# Editing a minibinder against an NAD-dependent epimerase/dehydratase domain-containing protein

The target is an NAD-dependent epimerase/dehydratase domain-containing protein from Bacteroidota.

Target sequence: MVGLRYFNVFGPNQSPNGAYAAAIPLFMDAVLKNKSPFINGDGEQSRDFTFVENVVQANIKALFTDKDVKGRVMNIAFGGRTTINDLFFKIRNIVGNKVEPIYRETRLGDVKDSLADISLAKELINYHPDFSIEEGLKITIDWFKVNSK

Starting binder: MKTAEEQLDELFSKFPYREEEIEFYKNMSAEDFEKVLKFIKKLSKESGISESMIVKIYVRVVTPLFLNGDVAIIN

Predicted starting complex, target first:
């Protein structure tokens, strides 16, 4: 048995209203509609956002590797940090409007930084996250522009 | 109740795939095919990305790996 642990996966046809509401589909929906989204706190918290095509690569390499990965759990992520502020402004820049976020205070503790160590996946299954967050965001936004209505 | 093979046939009937894109799956063992289906369902549930989109991406990623010899099914 091999375990793949995913981190903040995003991509085309991701529901903003599903069982898990992720920041990316919420920001994309808001910015495309020229509406200000909320950012909790000061927006300097960071996450490891992972484009779905990287996760698919990892699965294929794990399934067909000749190395013994049985009983191992590997982190499948991009391996980089993106603050919530950076995420929003990257999305806004791709869309090309001047929407501003609205910052709000949250009373619940928030994880300041979330970064995955992907070294085991690189070693055991030759995992290489080929898509940066910027490349993934462009692909995802282009999909939403065509399919939003 | 649908078998894994019936589910595969149904998925490929929804999209215009090239013969070489299908060849990978035709050579896959039933056990490996079930693992791929479980992955697709799990990733869809955890990410909120539709199963049909994940299948499309899976075909796009695996096909060049298979055709270039980077992935071999029969061992």
């Amino acid at each position: 048995m091999v375990g793949l642990r995913y981190f903040n996966v995003f991509g085309p046809n991701q529901s903003p209203n599903g069982a898990y509401a992720a920041a990316i589909p919420l920001f994309m929906d808001a910015v495309l509609k020229n509406k200000s989204p909320f950012i909790n706190g000061d927006g300097e918290q960071s996450r490891d956002f992972t484009f779905v095509e990287n996760v698919v690569q990892a699965n294929i390499k794990a399934l067909f590797t000749d190395k013994d990965v049985k009983g191992r759990v590997m982190n499948i992520a991009f391996g980089g940090r993106t603050t919530i502020n950076d995420l929003f402004f990257k999305i806004r820049n791709i869309v090309g409007n001047k929407v501003e976020p609205i910052y709000r205070e949250t009373r619940l503790g928030d994880v300041k930084d979330s970064l995955a160590d992907i070294s085991l996946a690189k070693e055991l299954i030759n995992y290489h996250p080929d898509f940066s967050i910027e490349e993934g965001l462009k692909i995802t936004i282009d999909w939403f522009k065509v399919n939003s209505k | 109740m649908k078998t894994a093979e019936e589910q595969l046939d149904e998925l490929f009937s929804k999209f215009p795939y090239r013969e070489e894109e299908i060849e990978f799956y035709k050579n896959m063992s039933a056990e490996d095919f079930e693992k791929v289906l479980k992955f697709i369902k799990k990733l869809s549930k955890e990410s909120g990305i539709s199963e049909s989109m994940i299948v499309k991406i899976y075909v796009r990623v695996v096909t060049p790996l298979f055709l270039n010899g980077d992935v071999a099914i029969i061992n």

All structures and binding outcomes here are computed, and none has been checked by experiment.

## Helices 3 and 4 and their connecting loop

The binder's Ile57, on helix 4, rests against the target's Val52, Glu53 and Val56, while its Glu46, on helix 3, grazes target Tyr6 and Tyr20. What happens with E46N and I57L together?

Result: Predicted affinity is much lower, so the starting design remains the template. Asn46 grazes the same tyrosines, but Leu57 keeps only target Val52. Leucine's different branching may fit poorly, though either edit could contribute.

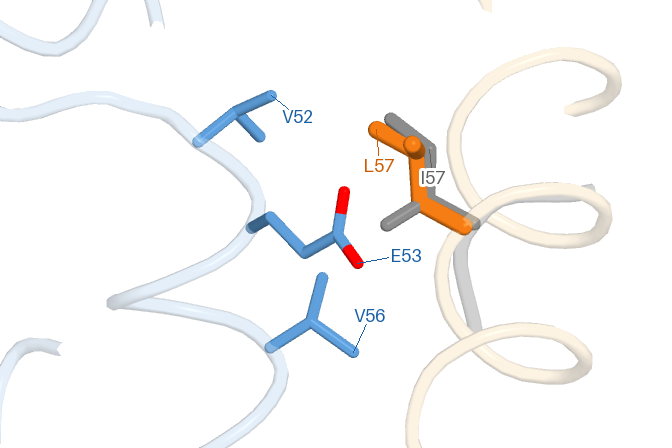
I57L beside target Val52, Glu53 and Val56, with the old side chain gray, the new one orange and target residues blue. The close-ups each come from a single predicted structure, whose polar contacts are dashed; the text follows the consensus of the predictions, so the two can differ.

Valine branches as isoleucine does. How does I57V alone fare against that same patch?

Result: The mutant ranks far lower, and its placement on the target is uncertain. With no reliable contacts to inspect, we can only infer that isoleucine's extra carbon fills useful space.

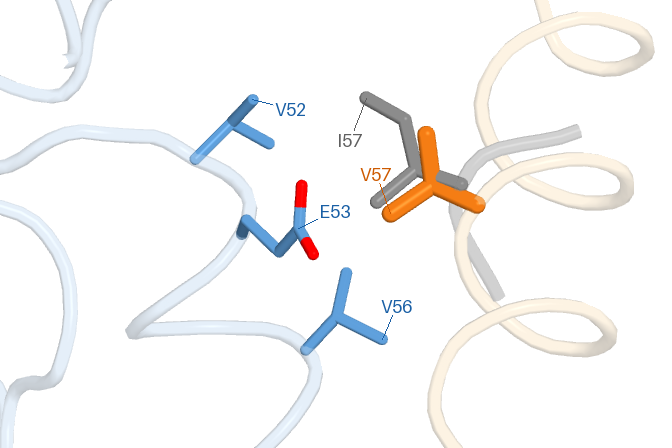
I57V laid onto the template's pose, with target Val52, Glu53 and Val56.

A turn beyond Ile57, the binder's Val61 touches target Glu53, Val56, Gln57 and Ile60. What if I57K and V61K make both positions positive?

Result: The pair is expected to reduce affinity sharply. Lys57 forms a salt bridge with target Glu53, and Lys61 with target Asp130, but the binder's Arg60 loses its own bridge to Glu53. Position 57 also leaves the target's valines, and the new charge pairs probably cannot repay these losses.

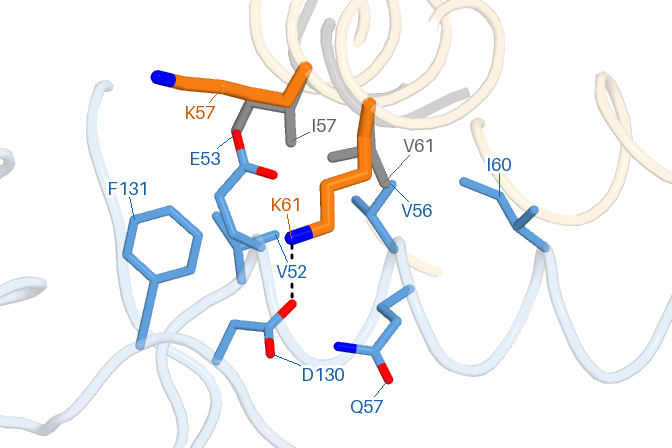
V61K and I57K among target Val52, Glu53, Val56, Gln57, Ile60, Asp130 and Phe131.

The binder's Ser47 touches target Val9 and makes a backbone hydrogen bond to target Gln14. What follows from S47Y, combined with E46M at its lightly engaged neighbor?

Result: A large predicted loss, with the binder sitting differently. Met46 now meets target Phe131, and Tyr47 meets target Gln57 and Ile60. Tyrosine may be too bulky for serine's place, but the edits are not tested separately.

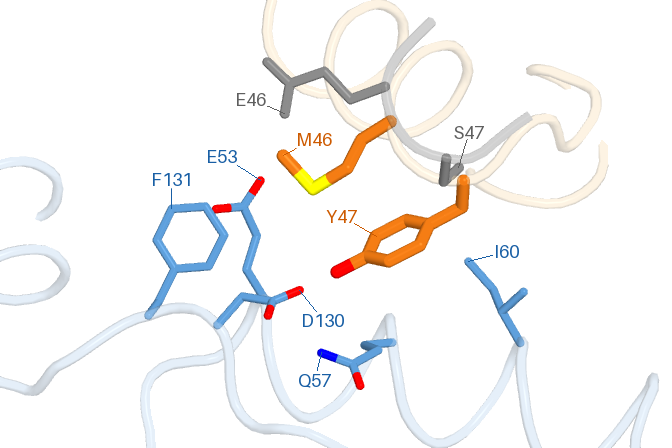
S47Y and E46M with target Glu53, Gln57, Ile60, Asp130 and Phe131, the old binder laid onto the mutant's pose.

In the binder's connecting loop, Ile49 nestles among target Phe10, Gly11, Gln14 and Val52. What does I49S do?

Result: It is predicted to diminish binding greatly, and no dependable bound arrangement emerges. A small polar serine presumably cannot replace isoleucine's hydrophobic packing.

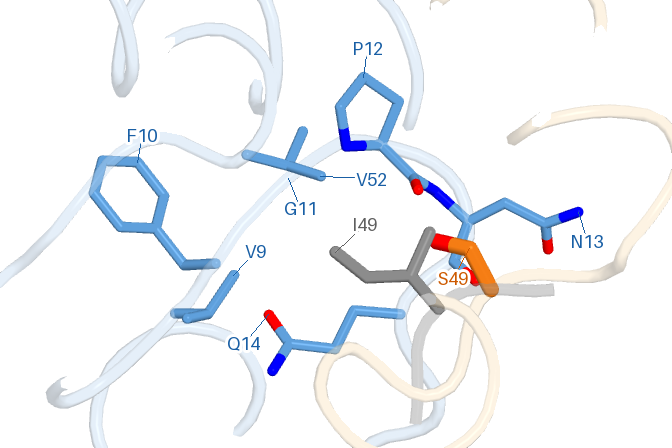
I49S laid onto the template's pose, with target Val9 through Gln14 and Val52.

## Around the target's Asn59 and Asn13

The binder's Phe39 lies against target Val55, Val56 and Asn59. Its Tyr58 touches target Val56 and Ile60 and hydrogen-bonds to Asn59. Where do F39M and Y58F take the design?

Result: The mutant ranks higher and becomes the template. Met39 keeps only target Asn59, while Phe58 retains the ring's packing without the hydrogen bond. Elsewhere, binder Lys42 gains a hydrogen bond to the backbone of target Leu4. Flexible methionine may let helix 3 settle, or the hydroxyl may have been awkward to bury, but neither edit can be credited alone.

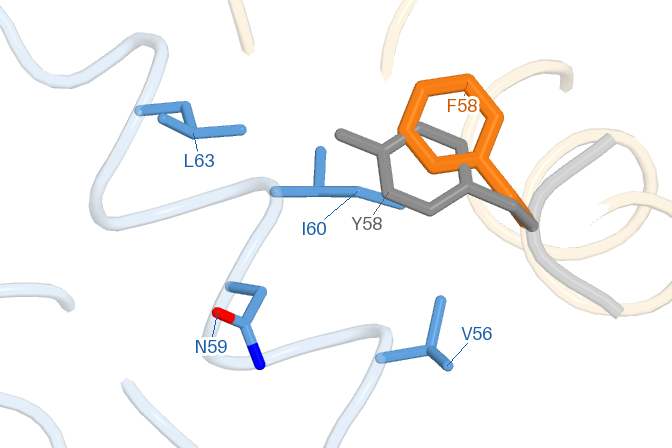
Y58F with target Val56, Asn59, Ile60 and Leu63.

The binder's loop residue Ser50 holds target Asn13 through a backbone-to-backbone hydrogen bond and further hydrogen bonding. How does S50D compare?

Result: A predicted gain, so Asp50 joins Met39 and Phe58 in the template. The backbone bond persists, while the other bonding gives way to packing against Asn13. These contacts do not explain the gain. Aspartate often stabilizes the start of a helix and might do so for helix 4.

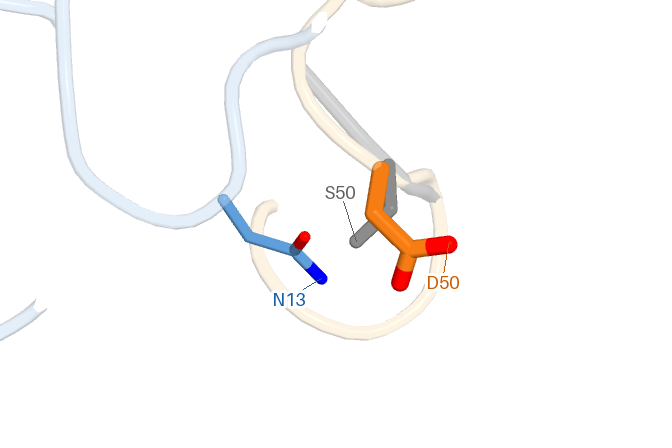
S50D beside target Asn13.

On helix 4, the binder's Met53 reaches target Pro12, Asn13 and Trp143. What is the effect of M53V?

Result: Predicted affinity is lower, and the edit is dropped. Val53 reaches only Pro12. Binder Lys42 also loses its packing against target Tyr6, as does binder Ile57 against target Val52. Valine is probably too short to span this site.

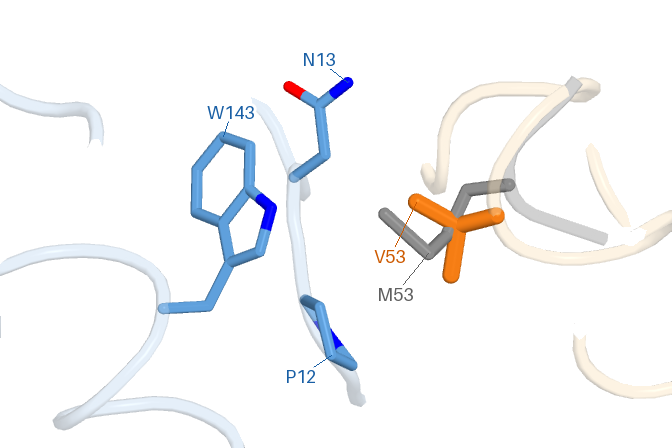
M53V with target Pro12, Asn13 and Trp143.

The binder's Ile73, in its terminal loop, has no lasting contact with the target. Suppose I73N accompanies M53V: what then?

Result: This mutant ranks far below the template. The losses seen with Val53 recur, and binder Phe24 leaves target Phe64, which Asn73 just brushes. Binder Leu65 gains contact with target Ile60. Since M53V alone costs less, I73N appears to add harm in this setting, perhaps by disturbing packing near Phe64.

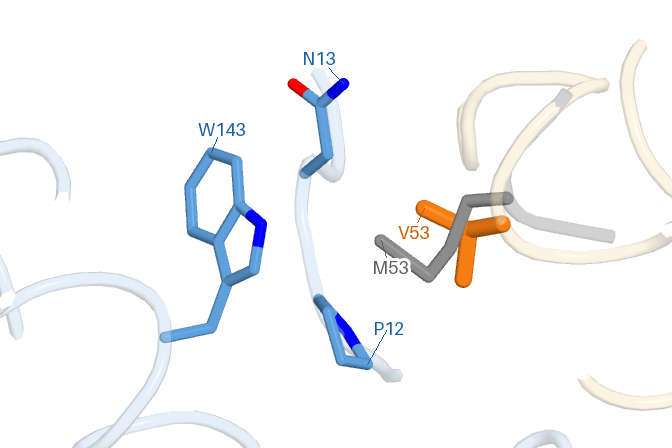
M53V in the double mutant, with target Pro12, Asn13 and Trp143.

## Facing the target helix from Glu53 to Ile60

The binder's Arg60 forms a salt bridge with target Glu53. What comes of putting an aromatic ring there with R60F?

Result: The edit is expected to reduce affinity substantially. Phe60 finds no steady partner, and binder Lys42 slips off target Tyr6. The likely cost is the salt bridge, which a neutral ring cannot supply.

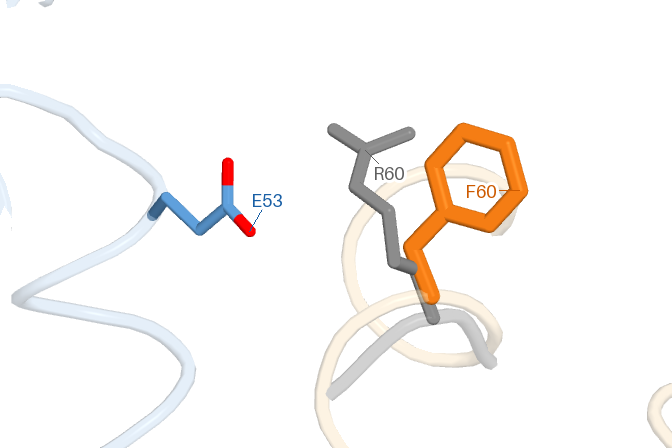
R60F beside target Glu53.

Now take R60N at that bridging position, together with F58M, where the binder's ring lies on target Val56 and Ile60. How does this pair rank?

Result: It ranks lower. Met58 keeps the ring's partners, but Asn60 hardly reaches Glu53. Binder Lys45 gains a backbone hydrogen bond to target Tyr20, while binder Phe24, Lys42 and Val61 lose packing against target Phe64, Tyr6 and Ile60, respectively. The missing charge is again a plausible cause, though F58M may share responsibility.

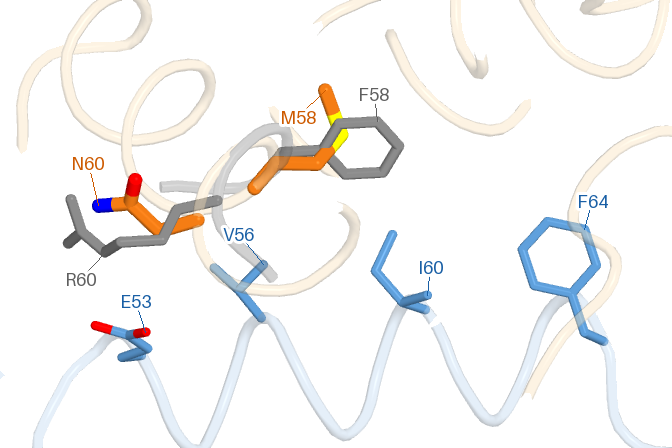
F58M and R60N with target Glu53, Val56, Ile60 and Phe64.

The binder's Met39 touches target Asn59, and its Met53 spans target Pro12, Asn13 and Trp143. What should we expect from M39D with M53I?

Result: Predicted affinity is far lower. Asp39 still meets Asn59, but Ile53 only skims Pro12 and Asn13, and binder Asp50 loses its backbone bond to Asn13. Binder Leu65 picks up target Ile60. Isoleucine, like valine, seems to lack methionine's reach, and a charge at position 39 may be costly near hydrophobic surface.

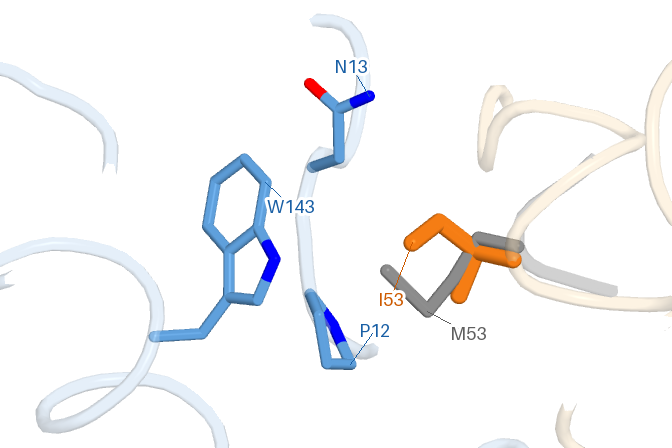
M53I with target Pro12, Asn13 and Trp143.

The binder's Ser44, on helix 3, makes no persistent target contact, while its Phe58 covers target Val56 and Ile60. What happens when S44T is paired with F58Y?

Result: A large predicted loss, without a trustworthy model of the complex. The starting design accommodates Tyr58, so suspicion falls partly on threonine, whose branching could strain helix 3. This pair cannot settle the cause.

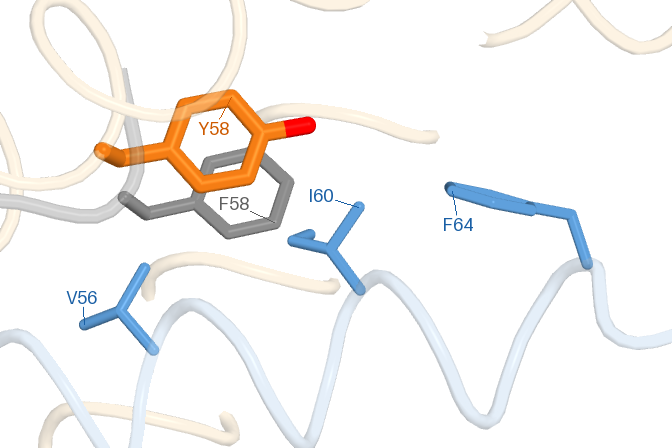
F58Y laid onto the template's pose, with target Val56, Ile60 and Phe64.

## The target's Ile60, Phe64 and Phe10

On helix 4, the binder's Val62 leans on target Ile60. What does trimming it with V62A do?

Result: Predicted affinity is essentially unchanged, and the template keeps valine. Ala62 still touches Ile60, although binder Phe24 loses target Phe64. A small side chain apparently suffices here.

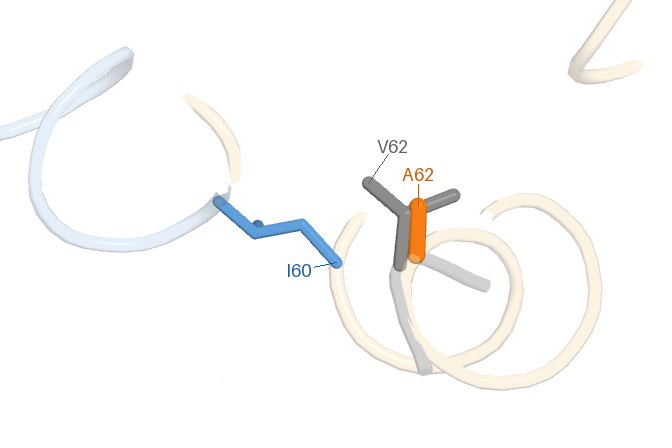
V62A beside target Ile60.

On helix 3, the binder's Asp32 sits against target Phe64. How does D32S fare alongside V62A?

Result: The mutant ranks about level with the template and is not adopted. Ala62 retains target Ile60, Ser32 only brushes Phe64, and binder Phe24 and Lys42 lose their packing against target Phe64 and Tyr6. Those contacts seem dispensable here, which cautions against blaming earlier losses on them alone.

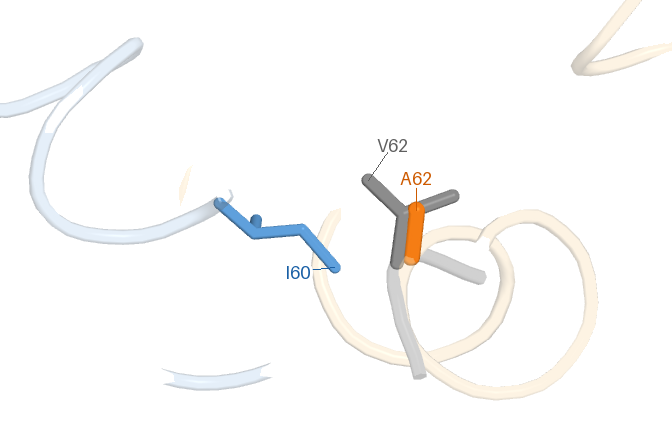
V62A in the double mutant, beside target Ile60.

Return to the binder's Ile49, set among target Phe10, Gly11, Gln14 and Val52. Asparagine is closer to isoleucine in size than serine is, so what does I49N do?

Result: It is predicted to diminish binding severely, and the binder cannot be placed with confidence. Both polar replacements fare poorly, suggesting that this site needs hydrophobic bulk.

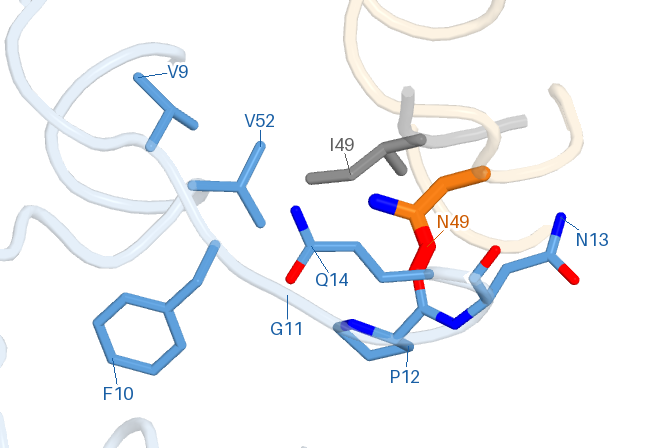
I49N laid onto the template's pose, with target Val9 through Gln14 and Val52.

## What the target wants

The best design carries F39M, S50D and Y58F. It ranks far higher than the start, and its interface is modeled with confidence.

Final binder: MKTAEEQLDELFSKFPYREEEIEFYKNMSAEDFEKVLKMIKKLSKESGIDESMIVKIFVRVVTPLFLNGDVAIIN

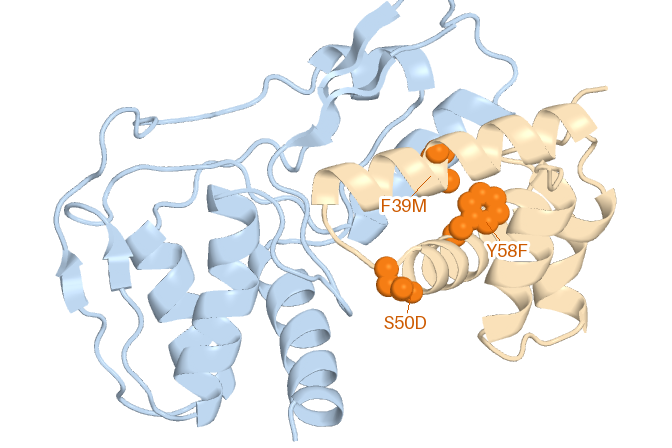
The final complex, with the target pale blue, the binder pale orange and side chains that differ from the start as orange spheres.

The predictions favor closely fitted hydrophobic side chains along the binder's loop and helix 4: isoleucine at 49 against target Phe10 and Val52, a long methionine at 53 reaching target Trp143, and isoleucine at 57 across target Val52 and Val56. Binder Phe58 and Val61 extend that surface to target Ile60, while a positive Arg60 pairs with target Glu53.

They also favor Met39 and Phe58 as a pair in the binder, and Asp50 with its backbone bonded to target Asn13. Binder positions 32 and 62 appear to tolerate smaller residues. The changes to avoid, on these predictions, are polar residues at 49, short branched ones at 53, a shortened side chain at 57, lysines together at 57 and 61, and loss of the positive charge at 60.